Q: The target is a pyridoxamine 5'-phosphate oxidase N-terminal domain-containing protein from Candidatus Wolfebacteria: MNLTEKQKELLNRRKVVALATASKDADPQVTFVEINLVEDDDLVFTDNQMTTARNNILENGKVVLMAFEQDYGYCLKLFGTAQYHTGGERFEYVKHLADNEGFSPRAAVVITIEHVIEFS

The starting antibody Fv is: VH: QVQLLQSGAELVRPGSSVKISCKASGYDFTAAYIHWVKQRPGQGLEWIGQIFPFIGIIHYNGNFRDKATLTADKSSSTAYMHLSSLTSEDSAVYFCARQLVSIPYNFYWGQGTLVTVSA VL: DIQMTQSPASLSVSVGETVTITCRASENIDDALIWYQQKQGKSPQLLVYAASNLLDGVPSRFSGSGSGTQYSLKINSLQSEDFGSYYCQHVYDDPLTFGAGTKLEIK

Folding the sequences together gives this model.
Amino acid sequence: MNLTEKQKELLNRRKVVALATASKDADPQVTFVEINLVEDDDLVFTDNQMTTARNNILENGKVVLMAFEQDYGYCLKLFGTAQYHTGGERFEYVKHLADNEGFSPRAAVVITIEHVIEFS
Amino acid sequence: QVQLLQSGAELVRPGSSVKISCKASGYDFTAAYIHWVKQRPGQGLEWIGQIFPFIGIIHYNGNFRDKATLTADKSSSTAYMHLSSLTSEDSAVYFCARQLVSIPYNFYWGQGTLVTVSA
Amino acid sequence: DIQMTQSPASLSVSVGETVTITCRASENIDDALIWYQQKQGKSPQLLVYAASNLLDGVPSRFSGSGSGTQYSLKINSLQSEDFGSYYCQHVYDDPLTFGAGTKLEIK
């Protein structure tokens, strides 16, 4: 599913988002992540030290992201499937980000967007 | 380049207050926490608290809850720490440090601000 | 709160010697540990992250090890520029507490 230009604009400006995951037993987890790349139909962030969220993603991959304006006047819920990459093009991309300089990230997490709900 | 520029040294009287600034540049101010750390002369590092400018959430070390107040101004990318009811035990160097959300090990430290409380 | 017990508090050693500094966490911190070096009058500088990973540019004579509650920083063949103070810090859960520090002095 392709993001609109308005949706991409928010995600590029408000890069810190809430990430919700769950185990197969429906044990929920929420944490903050920073989006490193916004594409038409997927998003990328770096895993450096995720614990429960990483285990949930490896187990089933189902995620929801929530992004919002500072005043909460425009919000997105992004439903998708996460894939955990320890090699390849997306992993090479996150390895070379300026913020990752000097560090060794564990993976790139790629979210394929399946459904978007807007609130304004 | 990332920079955290702290305000200059302060010489203050007991019972007064001081406000220390930490101006950030070279990164997304809302994509990181700002931590404050105390170091008395010849002593170790003591965590005061943190602020997350993205949503304005603050967490204090309990020992500093009645001493320190943390704020942030997103429009100027500046974090502040207000210290109240100063005593000689508050004489220290105070550091700000930025911790990235994306890489929680990536701390960048300001240069420190010397506060001297003298009668 | 997680307490970090760091030892020794100080060491007086000569250039060329090998030193080991330890930190014990009061509960499992799952390798979420940083080692810093601090020179007098300067800000702390990161040496090791995630217990055992050297930050790029840190000399290979430094190494971090350990797991669970027990962690160590080792300096092989100490150099004159290695004198200063060393701190561990956990980043597992708030508050992000430090060890009390180790002052490394020239003998």

Where do they meet?

A: The heavy chain (HC) covers strand residues Val16, Phe32, Glu34 and Phe68 and reaches Asn48, Gln49 and Asp99. The light chain (LC) meets the Gly102–Ser104 loop. Numbering is sequential along each chain, and residues without HC or LC are the target's. All structures and binding effects here are computed, not measured.

Q: Step 1 is HC A31Y+Y105W with LC Y49F+D56Y. HC Ala31 grazes Val16, HC Tyr105 touches Gln49 and Phe103, and LC Tyr49 and Asp56 hydrogen-bond to the loop backbone. The predicted effect on binding?

A: Decline. Both LC hydrogen bonds disappear, which may outweigh the new packing on Val16.

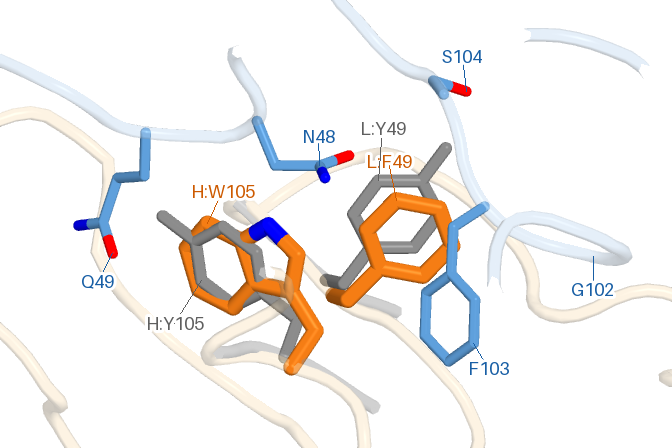
LC Y49F and HC Y105W near Gln49 and Phe103, with old side chains gray, new ones orange and target residues blue. Dashes in these pictures mark polar contacts in a single prediction; the discussion ignores those that don't recur across predictions.

Q: Step 2 is HC I103F+N106G with LC Y49R+L55S. All four original residues touch Phe103. Does predicted recognition improve?

A: No, it worsens greatly, and no reliable pose emerges. Disrupting the cluster around that ring is a plausible cause.

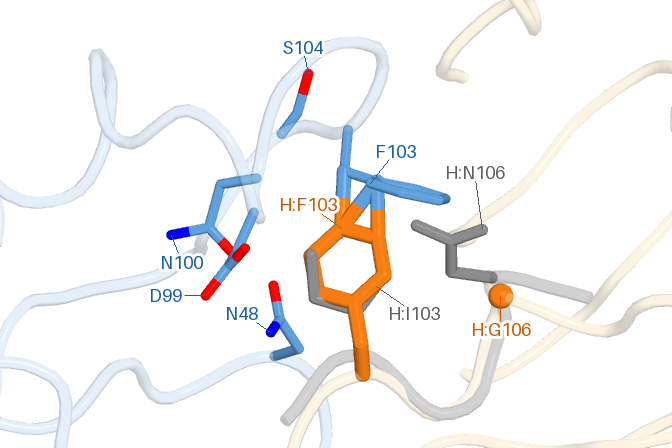
HC I103F+N106G near Asp99 and Phe103.

Q: Step 3 is HC I34M, at a position without steady target contact. Is predicted binding impaired?

A: No, it's preserved. Methionine makes no lasting contact either, and the parent sequence stays.

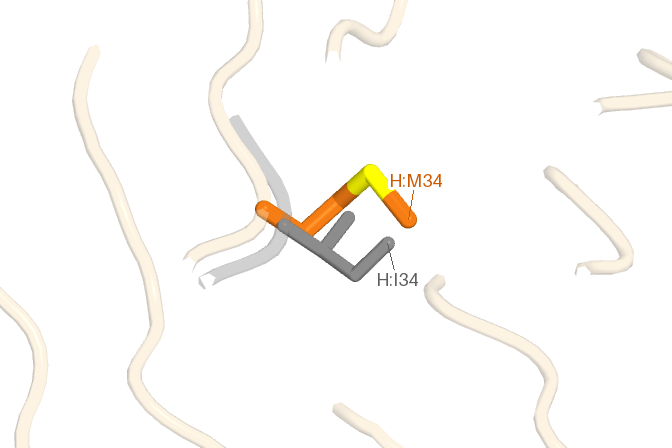
HC I34M, with no target residue close enough to draw.

Q: Step 4 is HC T30F+L100F with LC L54F+L55F. HC Thr30 and LC Leu54 skim the target, HC Leu100 rests on Asp99, and LC Leu55 on Gly102 and Phe103. The predicted consequence?

A: Decline. The rings largely repeat the old contacts, which leaves the loss unexplained.

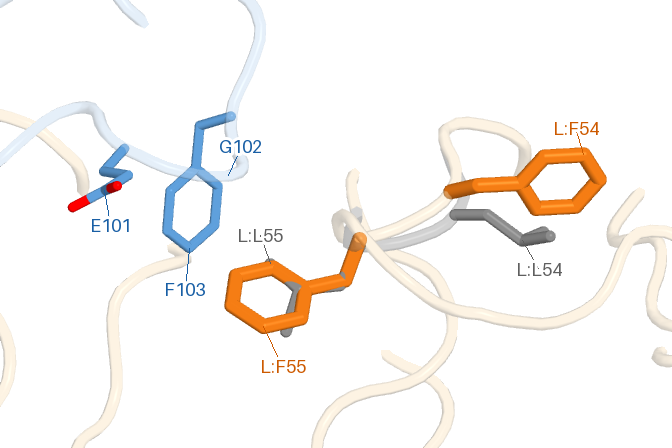
LC L54F+L55F near Gly102 and Phe103.

Q: Step 5 is LC A32N+N53K. Neither original residue steadily touches the target. Does predicted recognition improve?

A: Yes, and this becomes the parent sequence. LC Asn32 hydrogen-bonds to Gln49, and LC Lys53 to the Ser104 backbone. Longer polar side chains apparently reach unused partners, though their separate contributions are unknown.

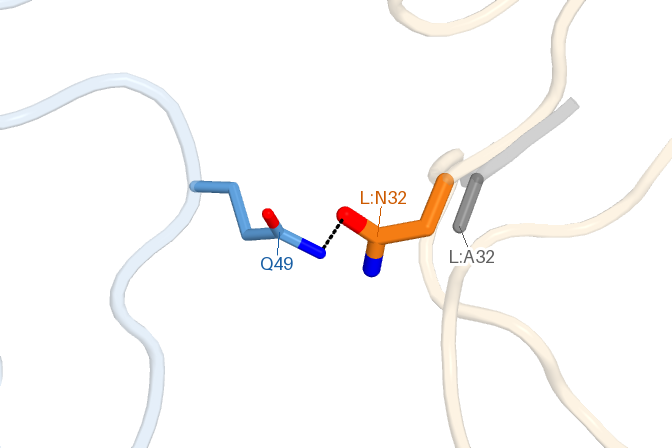
LC A32N beside Gln49.

Q: Step 6 is HC F52V+I103S+N106F with LC Y49M. HC Phe52 lies against Phe32, and the others against Phe103. Is predicted binding impaired?

A: Yes, severely, with no dependable pose. Disturbing both aromatic patches may be too much.

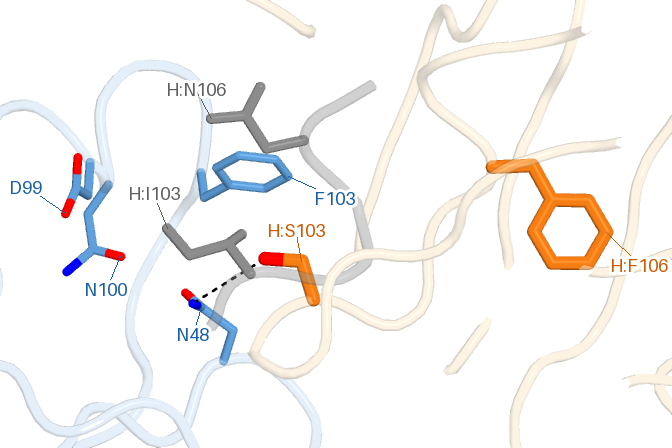
HC I103S+N106F near Asp99 and Phe103.

Q: Step 7 is HC S102N. The serine hydrogen-bonds to Glu34 and, through its backbone, to Asn48. The predicted effect?

A: Improvement, giving a new parent sequence. Asparagine keeps the Asn48 bond and reaches the Glu34 backbone, perhaps a firmer anchor than a flexible side chain. HC Tyr105 loses contact with Phe103.

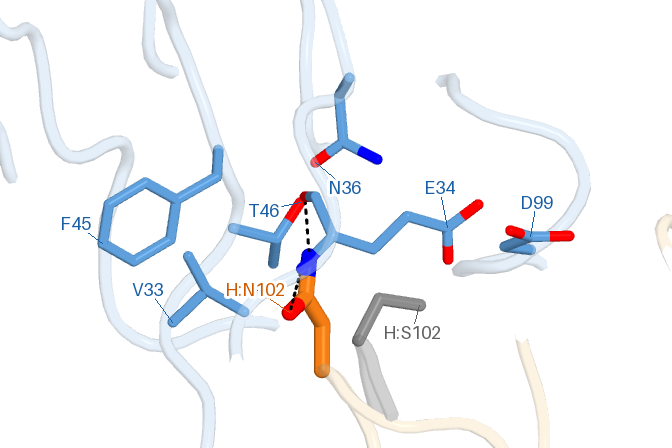
HC S102N near Glu34 and Asp99.

Q: Step 8 is HC L100V+P104E+Y105R with LC L55K. HC Leu100 touches Asp99, HC Pro104 and Tyr105 touch Gln49, and LC Leu55 touches Phe103. Does predicted recognition improve?

A: No, it worsens sharply. HC Arg105 hydrogen-bonds to Gln49, but HC Val100 and Glu104 hardly reach the target. Placing charges where nonpolar surfaces fit is probably costly.

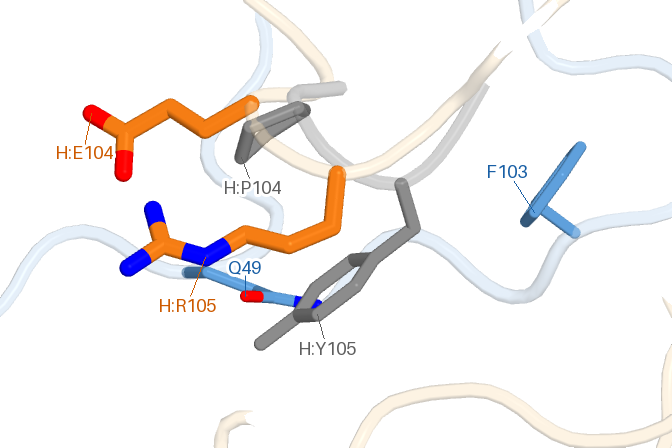
HC P104E+Y105R near Gln49 and Phe103.

Q: Step 9 is HC L100F+V101S+I103V+Y105H. The originals contact Asp99, Phe32, Phe103 and Gln49, respectively, among others. Is predicted binding impaired?

A: Yes, heavily. Without a trustworthy pose, no single mutation can be blamed.

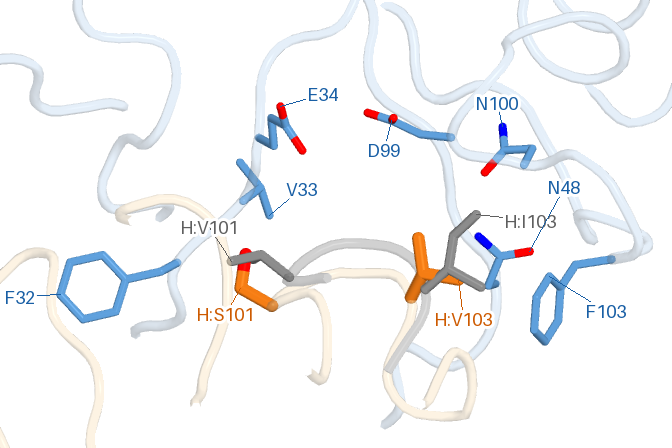
HC V101S+I103V near Phe32 and Phe103.

Q: Step 10 is HC F54E+I55V+L100I+Y105L. HC Phe54 covers Arg14, Val16 and Phe68, while the others touch Phe32, Asp99 and Gln49, respectively. The predicted consequence?

A: Steep decline, with no convincing pose. A carboxylate likely suits the mostly hydrophobic patch poorly, though it isn't tested alone.

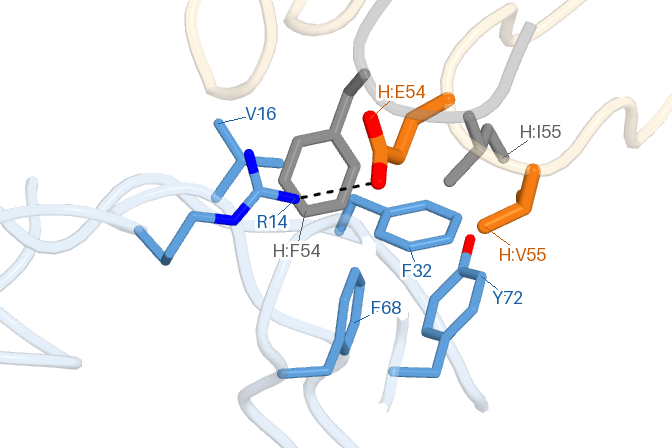
HC F54E+I55V near Val16, Phe32 and Phe68.

Q: Step 11 is HC F52Y+F54V with LC Y49V+L54F. The HC phenylalanines cover that patch, LC Tyr49 holds Phe103 and Ser104, and LC Leu54 brushes Gly102. Does predicted recognition improve?

A: No, it worsens greatly, and the pose shifts. HC Tyr52 adds Val16, but HC Val54 scarcely touches the target and LC Val49 loses its hold. Valine seems too short to replace either ring.

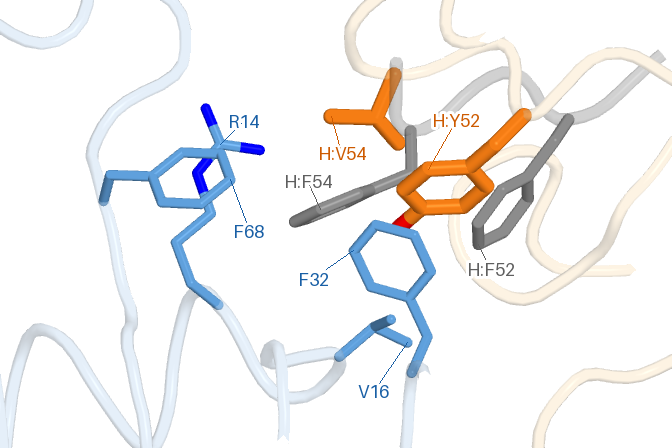
HC F52Y+F54V near Val16, Phe32 and Phe68.

Q: Step 12 is HC F52M+N102H with LC K53R+L55I. HC Phe52 meets Phe32, HC Asn102 bonds to Glu34, LC Lys53 now only grazes Ser104, and LC Leu55 covers Gly102 and Phe103. Is predicted binding impaired?

A: Yes, badly. HC His102 and LC Arg53 form hydrogen bonds, but HC Met52 slips from Phe32 and LC Ile55 loses Gly102. The bonds apparently cannot offset the lost packing.

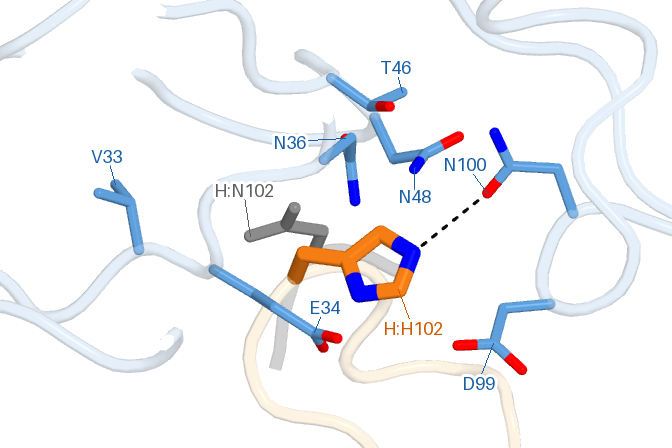
HC N102H near Glu34, Asp99 and Asn100.

Q: Step 13 is HC V101L. The valine sits against Phe32 and Val33. The predicted effect?

A: None. Leucine adds Val16, but HC Asp28 comes near the like-charged Glu34, possibly cancelling any gain. The parent sequence stays.

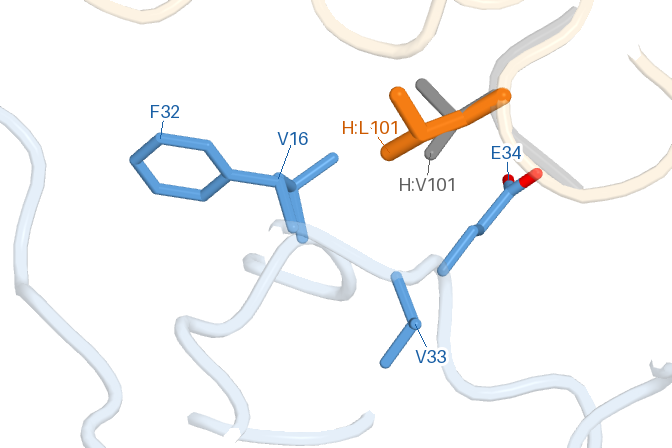
HC V101L near Val16, Phe32 and Val33.

Q: Step 14 is HC Y105K. The tyrosine leans on Gln49. Does predicted recognition improve?

A: No, it worsens drastically, leaving no reliable pose. This lone mutation suggests that a flexible, charged chain cannot replace the ring's packing.

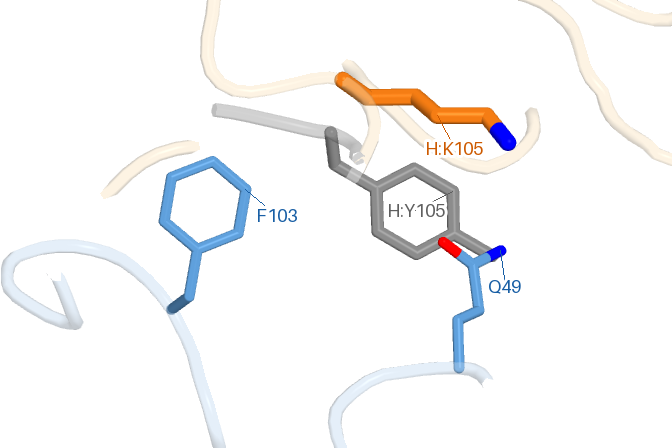
HC Y105K near Gln49 and Phe103.

Q: Step 15 is HC T30L+N102S+I103N+Y105F. HC Thr30 has no steady contact, HC Asn102 bonds to Glu34, HC Ile103 touches Asn48, Asn100 and Phe103, and HC Tyr105 touches Gln49. Is predicted binding impaired?

A: Not at all; it's enhanced, and this becomes the parent sequence. HC Ser102 hydrogen-bonds to Glu34 and Asp99, HC Asn103 bonds to the Asp99 backbone, HC Phe105 reaches both Gln49 and Phe103, and HC Leu30 grazes Val16. The richer network around Asp99 may explain the gain, but the mutations share the credit.

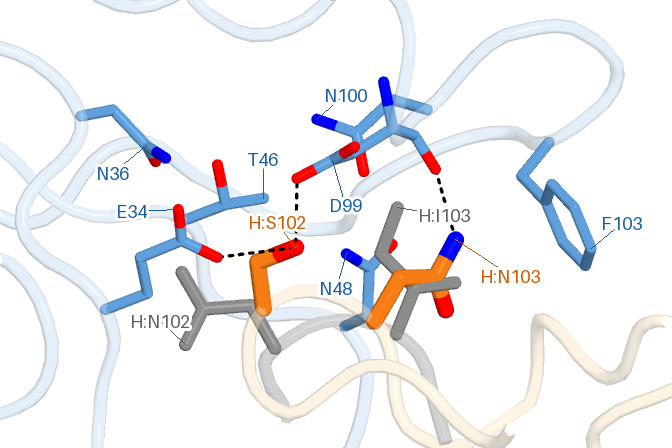
HC N102S+I103N near Glu34, Asp99 and Phe103.

Q: Step 16 retries HC I34M on this parent sequence, where the isoleucine still lacks steady contact. The predicted consequence?

A: None. Methionine again stays off the interface and is not kept.

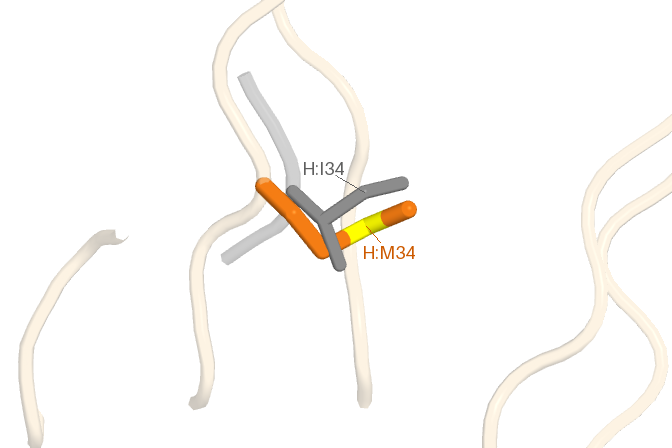
HC I34M, with no target residue near enough to show.

Q: Which design is best overall?

A: The one from step 15, carrying HC T30L+I103N+Y105F and LC A32N+N53K, with HC 102 back to serine. It is predicted to bind far better than the start: VH: QVQLLQSGAELVRPGSSVKISCKASGYDFLAAYIHWVKQRPGQGLEWIGQIFPFIGIIHYNGNFRDKATLTADKSSSTAYMHLSSLTSEDSAVYFCARQLVSNPFNFYWGQGTLVTVSA VL: DIQMTQSPASLSVSVGETVTITCRASENIDDNLIWYQQKQGKSPQLLVYAASKLLDGVPSRFSGSGSGTQYSLKINSLQSEDFGSYYCQHVYDDPLTFGAGTKLEIK

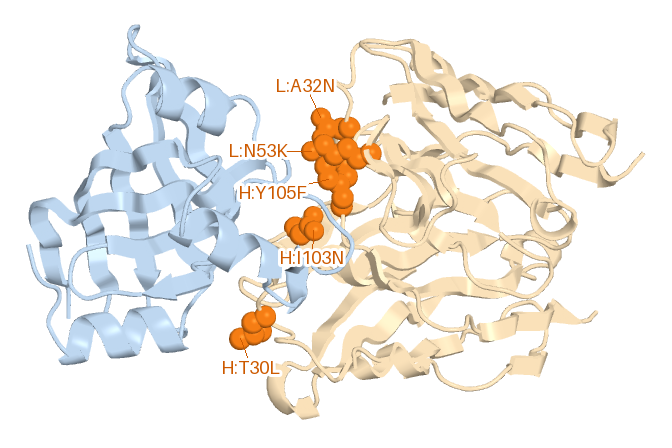
The final complex, with the target pale blue, the binder pale orange and changed side chains as orange spheres.

Q: What does this target want from a binder?

A: The predictions favor hydrophobic cover for Val16, Phe32 and Phe68, supplied by HC Phe52, Phe54, Ile55 and valine or leucine at HC 101. Around Phe103 they favor HC Phe105, LC Tyr49 and LC Leu55. Small, neutral polar residues at HC 102, 103 and 106 suit Glu34 and Asp99, while LC Asn32 bonds to Gln49, and LC Tyr49, Lys53 and Asp56 bond to the Gly102–Ser104 backbone.

They disfavor shrinking the contact rings, giving up those backbone bonds, or putting charge at packing positions. Only HC Y105K shows such a penalty in isolation; the other cautions are inferred from combined mutations.